# Side-chain replacements in a minibinder for an Lrp/AsnC regulator

The target is a transcriptional regulator of the Lrp/AsnC family from Mucilaginibacter, and the sequence used may represent one domain. The site considered here combines two helical stretches near the N-terminus, an adjoining loop and the C-terminal tail.

Target sequence: MNKNLNYKPLDDLSAHILEELQLDARLPVTEIGRRVGLSAPAVAERIKRMEDEGIITGYRAMIDHDKVGLTVNAIITLKANMTHAAAAKRISEIPEIIECYNITGYNCVIMKVATPTTKRLEAIIGQLQLVGETNTSIILSPTFEPKIIRRS

Starting binder sequence: DIALRNINRAFRELGADFELLREFYSDDGTRFFMFEDSDGFRQTVRVDTDDFEDLYDQIRDVLESR

This is the structural model for those sequences.
Amino acid sequence: MNKNLNYKPLDDLSAHILEELQLDARLPVTEIGRRVGLSAPAVAERIKRMEDEGIITGYRAMIDHDKVGLTVNAIITLKANMTHAAAAKRISEIPEIIECYNITGYNCVIMKVATPTTKRLEAIIGQLQLVGETNTSIILSPTFEPKIIRRS
Amino acid sequence: DIALRNINRAFRELGADFELLREFYSDDGTRFFMFEDSDGFRQTVRVDTDDFEDLYDQIRDVLESR
Repeated sequence: MNKNLNYKPLDDLSAHILEELQLDARLPVTEIGRRVGLSAPAVAERIKRMEDEGIITGYRAMIDHDKVGLTVNAIITLKANMTHAAAAKRISEIPEIIECYNITGYNCVIMKVATPTTKRLEAIIGQLQLVGETNTSIILSPTFEPKIIRRS
Repeated sequence: DIALRNINRAFRELGADFELLREFYSDDGTRFFMFEDSDGFRQTVRVDTDDFEDLYDQIRDVLESR
């Protein structure tokens, strides 16, 4: 049977399991099975398959930055004055840069920074300015919570 | 469709406002219906039988566990 040749990346049951995991990854496999109409072993098999195929890349706790003292959050764009590889290496050494993406357009890189103070943010900007031209925008508040990925 | 009718009846008797989103079949040919409520919560109903009591029990068990 060659369903995989023109098949969607996920079947409906696996997609539903993935939705439940995105809402609450600590949900017991037995409860997921109840919701999707599968036995616990069948759910576990599908989850393992999604992990092995790289559809699920990992699991992480969601953190409120304010409650752990990281009250200053910013988006920084950078136009590197050096090679892409050299810039990436230097950026990777700054622990407060929690996300970093190569982007198209004038700027080479966009970063998300989480810090305890504006003074520390200023120091990070100073380090980044050795790597290239920066533009910094302070994150005030989210407009909505991150959405899950679901099939329509 | 006896199974779909019984499923809709079960949701109604349990006071749950779910609407059919679509029907699908798993790789082994098992029939499922996907339902969604007004809050966007989804439930897939496995159809091994069209028997009302079996479908009702399946649906009730999910609704009570949420």

All structures and outcomes are computed, not measured, with each change judged by how a prediction rates the interface. The 66-residue starting binder has no reliably predicted placement on the target. Each variant is made from, and compared with, the best design so far, called the working design.

## R22N/R66E

R22N/R66E underperforms in silico. It removes positive charges from the binder's first strand and C-terminus, but neither version docks convincingly, so no contact explains the result.

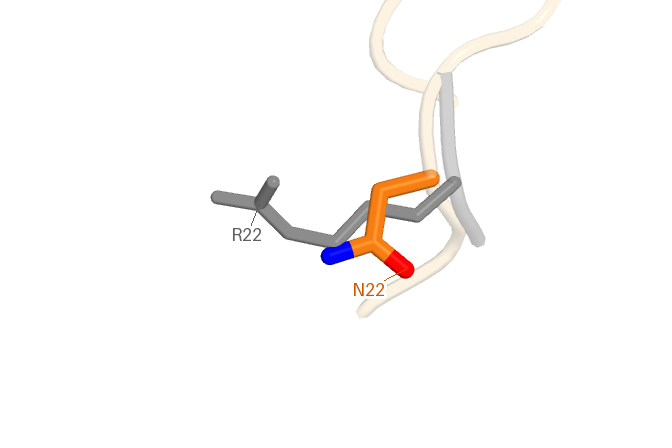
R22N, with the old binder overlaid on the new pose and no target residue nearby; close-ups show old side chains gray, new ones orange and target residues blue. Here and below, any dashes link polar atoms that lie close in one sampled model; the text goes by what most predictions agree on, which may be fewer bonds.

## E53Q

E53Q is predicted to be neutral. Exchanging an acid for its amide in the binder's second helix leaves the binding mode unresolved, and the replacement is not kept.

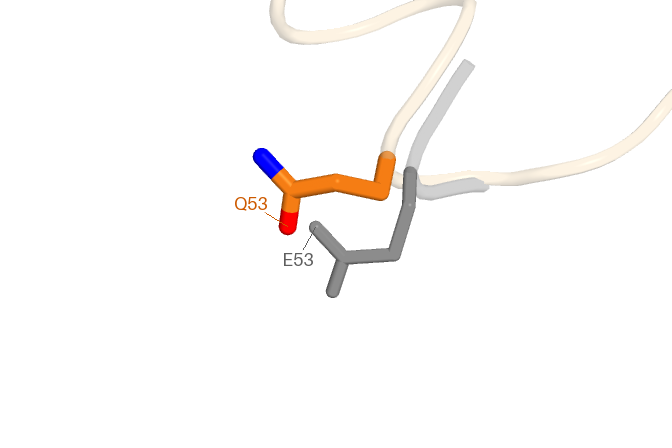
E53Q, with no target residue close enough to draw.

## R22S

R22S gives a predicted loss. Both variants that remove this first-strand arginine fare worse, which suggests a use for its length or charge, although the poses are too uncertain to identify a partner.

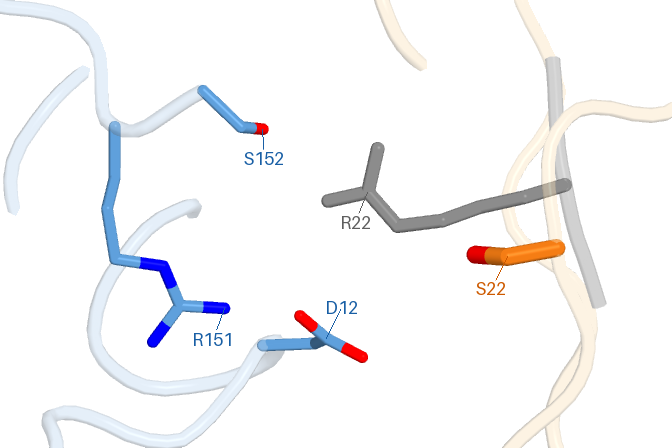
R22S with target D12, R151 and S152.

## E36D

E36D is predicted to be deleterious. It keeps the charge but shortens a second-strand side chain by one methylene. Aspartate generally suits strands less well than glutamate, a possible cause that these uncertain models cannot confirm.

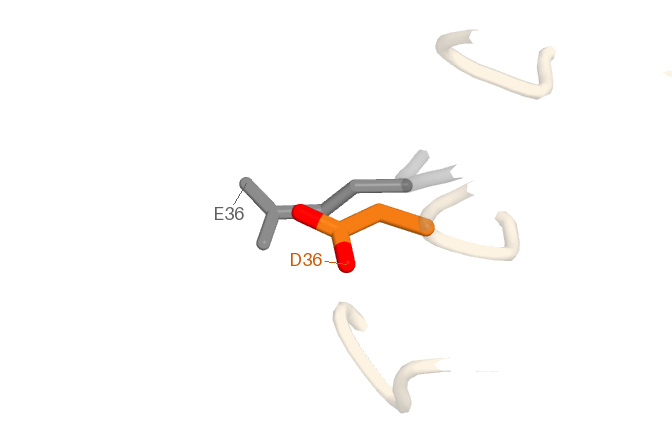
E36D, with the old binder overlaid on the new pose and no target residue nearby.

## T49S/E53Q

T49S/E53Q outperforms the starting binder in silico and becomes the working design. The complex now has a credible pose, yet neither binder S49, in a loop, nor Q53, in the second helix, consistently touches the target. E53Q alone made no difference, which points to T49S or the combination, presumably acting indirectly.

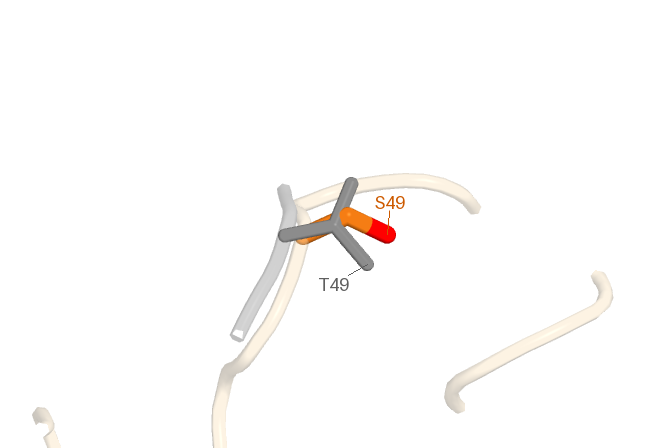
T49S, with no target residue in range.

## F41D/S65K

F41D/S65K is predicted to weaken binding sharply. In the working design, binder F41 on the third strand lies against target R35, while S65 on the second helix hydrogen-bonds to target E31. Aspartate and lysine might seem to offer complementary charges, but the variant has no dependable pose. Losing the ring, the short hydroxyl side chain or both could be responsible.

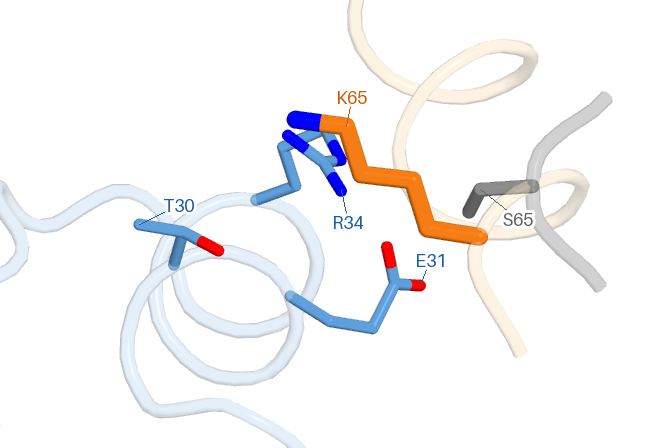
S65K overlaid on the earlier pose, with target T30, E31 and R34.

## F32I/V62Q

A large predicted loss follows F32I/V62Q. Binder F32, on the second strand, rests on target L13 and G37, and V62, on the second helix, meets target R34 and R35. Isoleucine lacks the ring's reach, and glutamine puts a polar group where valine can cover the arginines' aliphatic stems. The placement becomes uncertain, and the two effects cannot be separated.

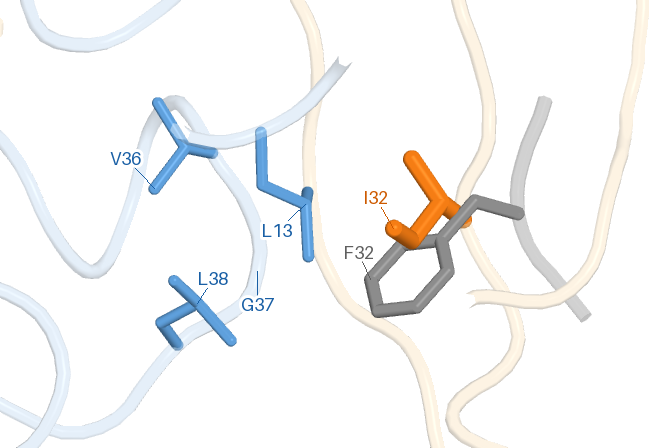
F32I overlaid on the earlier pose, with target L13, V36, G37 and L38.

## F24E

F24E is predicted to destabilize the complex severely. The binder's first-strand phenylalanine covers target D12 and L13, whereas the variant no longer docks reliably. Glutamate probably fails twice over, withdrawing nonpolar surface from the leucine and bringing negative charge toward the aspartate.

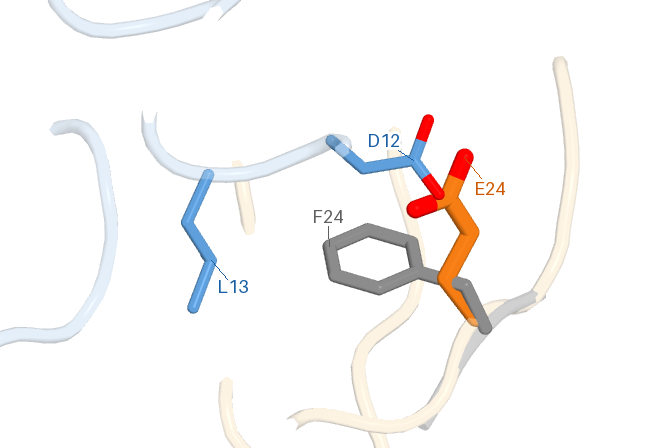
F24E overlaid on the earlier pose, with target D12 and L13.

## M34A

M34A underperforms the working design in silico. Binder M34 extends from the second strand to lie against target H16. Alanine is likely too short to fill that space, and the variant's orientation is poorly defined.

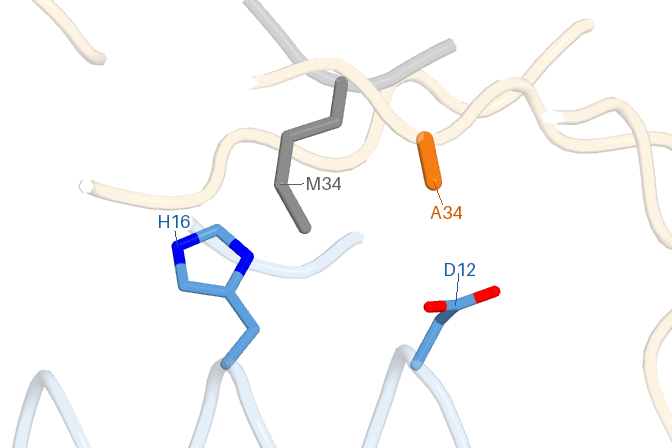
M34A with target D12 and H16.

## T44V

T44V is predicted to be strongly deleterious. Binder T44, on the third strand, hydrogen-bonds to target H16, makes a backbone-to-backbone hydrogen bond with R35 and sits against V36. Valine has nearly the same shape but a methyl in place of the hydroxyl. Since this small change leaves no trustworthy pose, the hydrogen bond to H16 appears important.

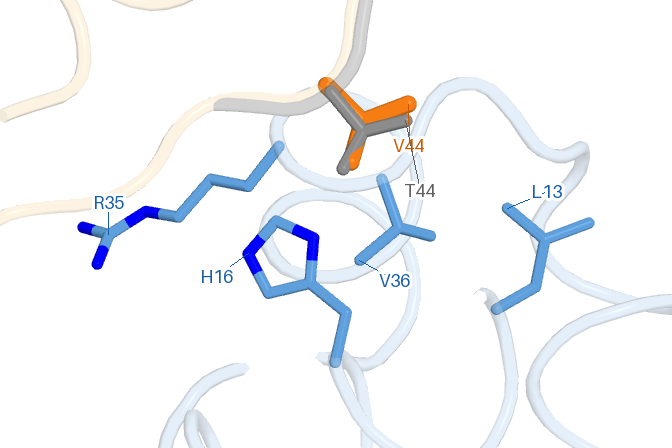
T44V overlaid on the earlier pose, with target L13, H16, R35 and V36.

## D17S/D50E

D17S/D50E brings a large predicted gain, and both replacements enter the working design. These binder loop positions make no persistent target contact before or after, and a salt bridge from binder R22 to target D12 actually disappears. The contacts do not explain the gain. Altered loop conformation or charge is conceivable, but neither replacement is tested alone.

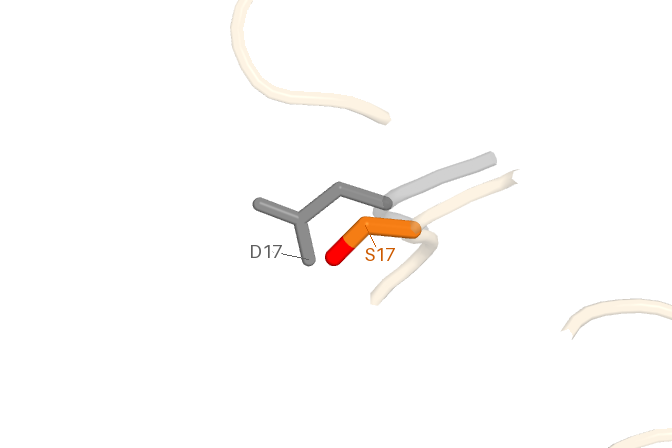
D17S, with no target residue near enough to show.

## F32H

F32H is predicted to weaken binding. Histidine keeps the second-strand contact with target L13 but loses that with G37, and binder R46 loses its hydrogen bond to the G37 backbone. The smaller, more polar ring seems to support this edge of the interface less well than phenylalanine.

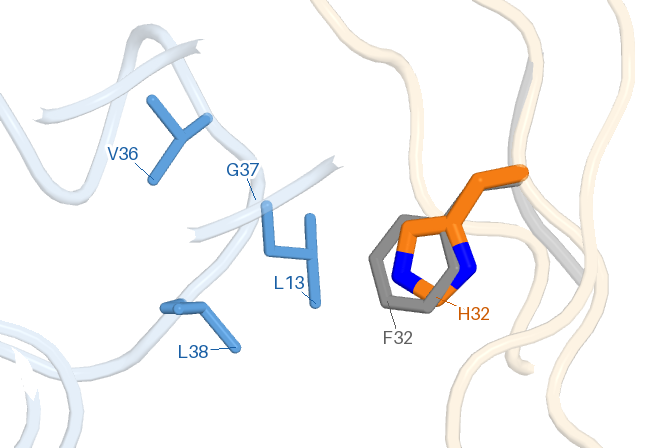
F32H with target L13, V36, G37 and L38.

## Q43M

Q43M is predicted to stabilize the complex and is carried forward. Like the glutamine before it, this third-strand methionine only grazes target H16 and R35. The new contacts arise elsewhere: binder R42 settles against target H16, and binder S65 gains a hydrogen bond to target R34. The less polar side chain may help by adjusting how the strand and helix sit.

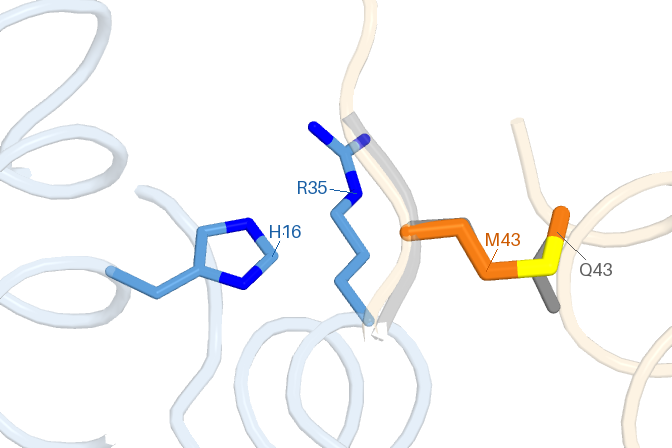
Q43M with target H16 and R35.

## F41N/R46H

In silico, F41N/R46H underperforms by a wide margin. On the binder's third strand, F41 lies against target R35, and R46 both touches target G37 and hydrogen-bonds to its backbone. Asparagine offers no aromatic face and histidine lacks arginine's reach, so either could explain why the pose becomes unreliable.

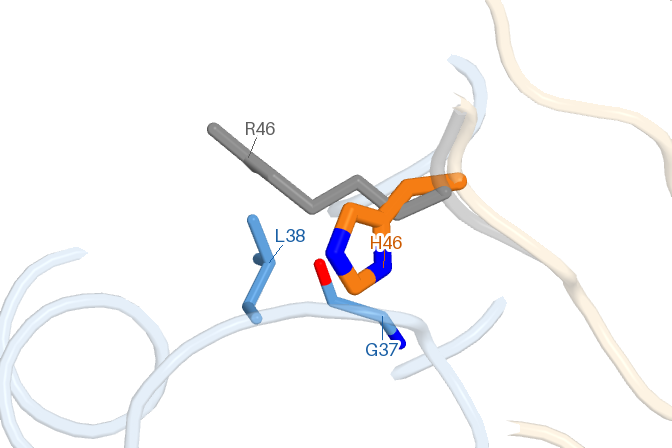
R46H overlaid on the earlier pose, with target G37 and L38.

## F24H/R42H

F24H/R42H is predicted to destabilize the complex greatly. Besides F24 over target D12 and L13, it replaces binder R42, a third-strand residue with several partners. That arginine forms a salt bridge with target E19, hydrogen-bonds to the R151 backbone and lies against H16 and R150, despite the latter's like charge. A short, mostly neutral histidine is unlikely to reproduce this network. No clear pose remains, though the F24 replacement may share the blame.

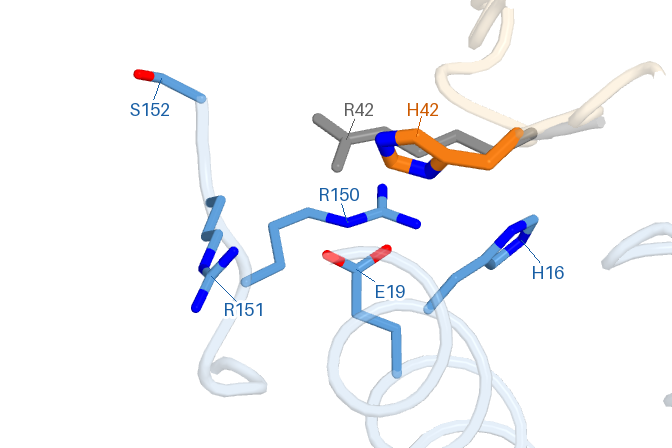
R42H overlaid on the earlier pose, with target H16, E19, R150, R151 and S152.

## F41I/R46E

F41I/R46E produces a steep predicted loss and an ill-defined complex. Isoleucine keeps binder position 41 nonpolar but removes the flat ring facing target R35. Glutamate at position 46 cannot donate arginine's hydrogen bond to the target G37 backbone. Every variant lacking F41 fares much worse, but each carries a second replacement, so the ring's own contribution remains unsettled.

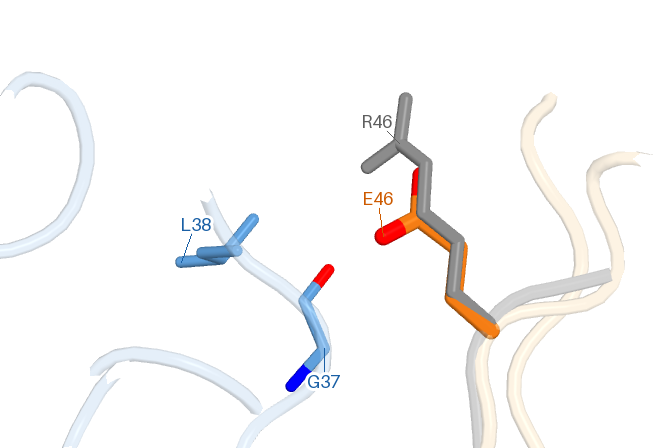
R46E overlaid on the earlier pose, with target G37 and L38.

## What the target asks of a binder

The best design carries D17S/Q43M/T49S/D50E/E53Q. It far outperforms the starting binder in silico, and its interface is predicted with confidence.

Final binder sequence: DIALRNINRAFRELGASFELLREFYSDDGTRFFMFEDSDGFRMTVRVDSEDFQDLYDQIRDVLESR

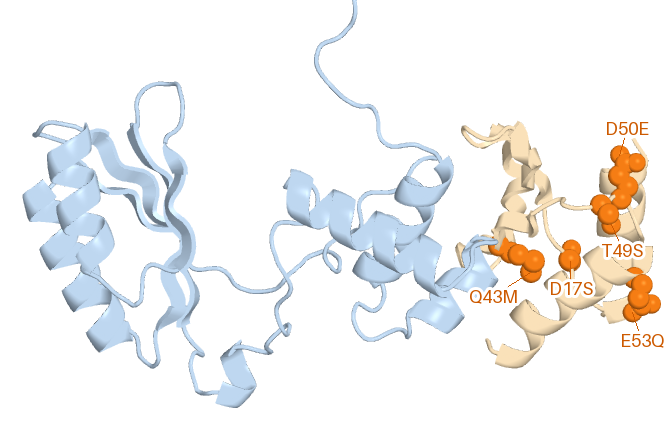
The final complex, with the target pale blue, the binder pale orange and side chains that differ from the start as orange spheres.

The predictions favor a binder whose sheet presents large nonpolar side chains to the target: F24 over D12 and L13, F32 on L13 and M34 against H16. The third strand adds polar recognition, above all a small hydroxyl side chain at position 44 for target H16. Backbone hydrogen bonds join binder T44 to target R35 and binder G40 to target R150.

With less direct evidence, the models favor long, positive hydrogen-bond donors: binder R42 for target E19 and the R151 backbone, R46 for the G37 backbone and R22 for the S152 backbone. They also retain binder F41 against target R35, a compact nonpolar V62 against R34 and R35, and a small polar S65 bonded to E31 and R34.

The changes to avoid, on these predictions, are an acid at binder position 24, a smaller polar ring at 32, truncation at 22 or 34 and loss of the hydroxyl at 44. The predicted gains all come from positions with little or no target contact, so the favored approach is to preserve the contacting side chains and vary the residues around them.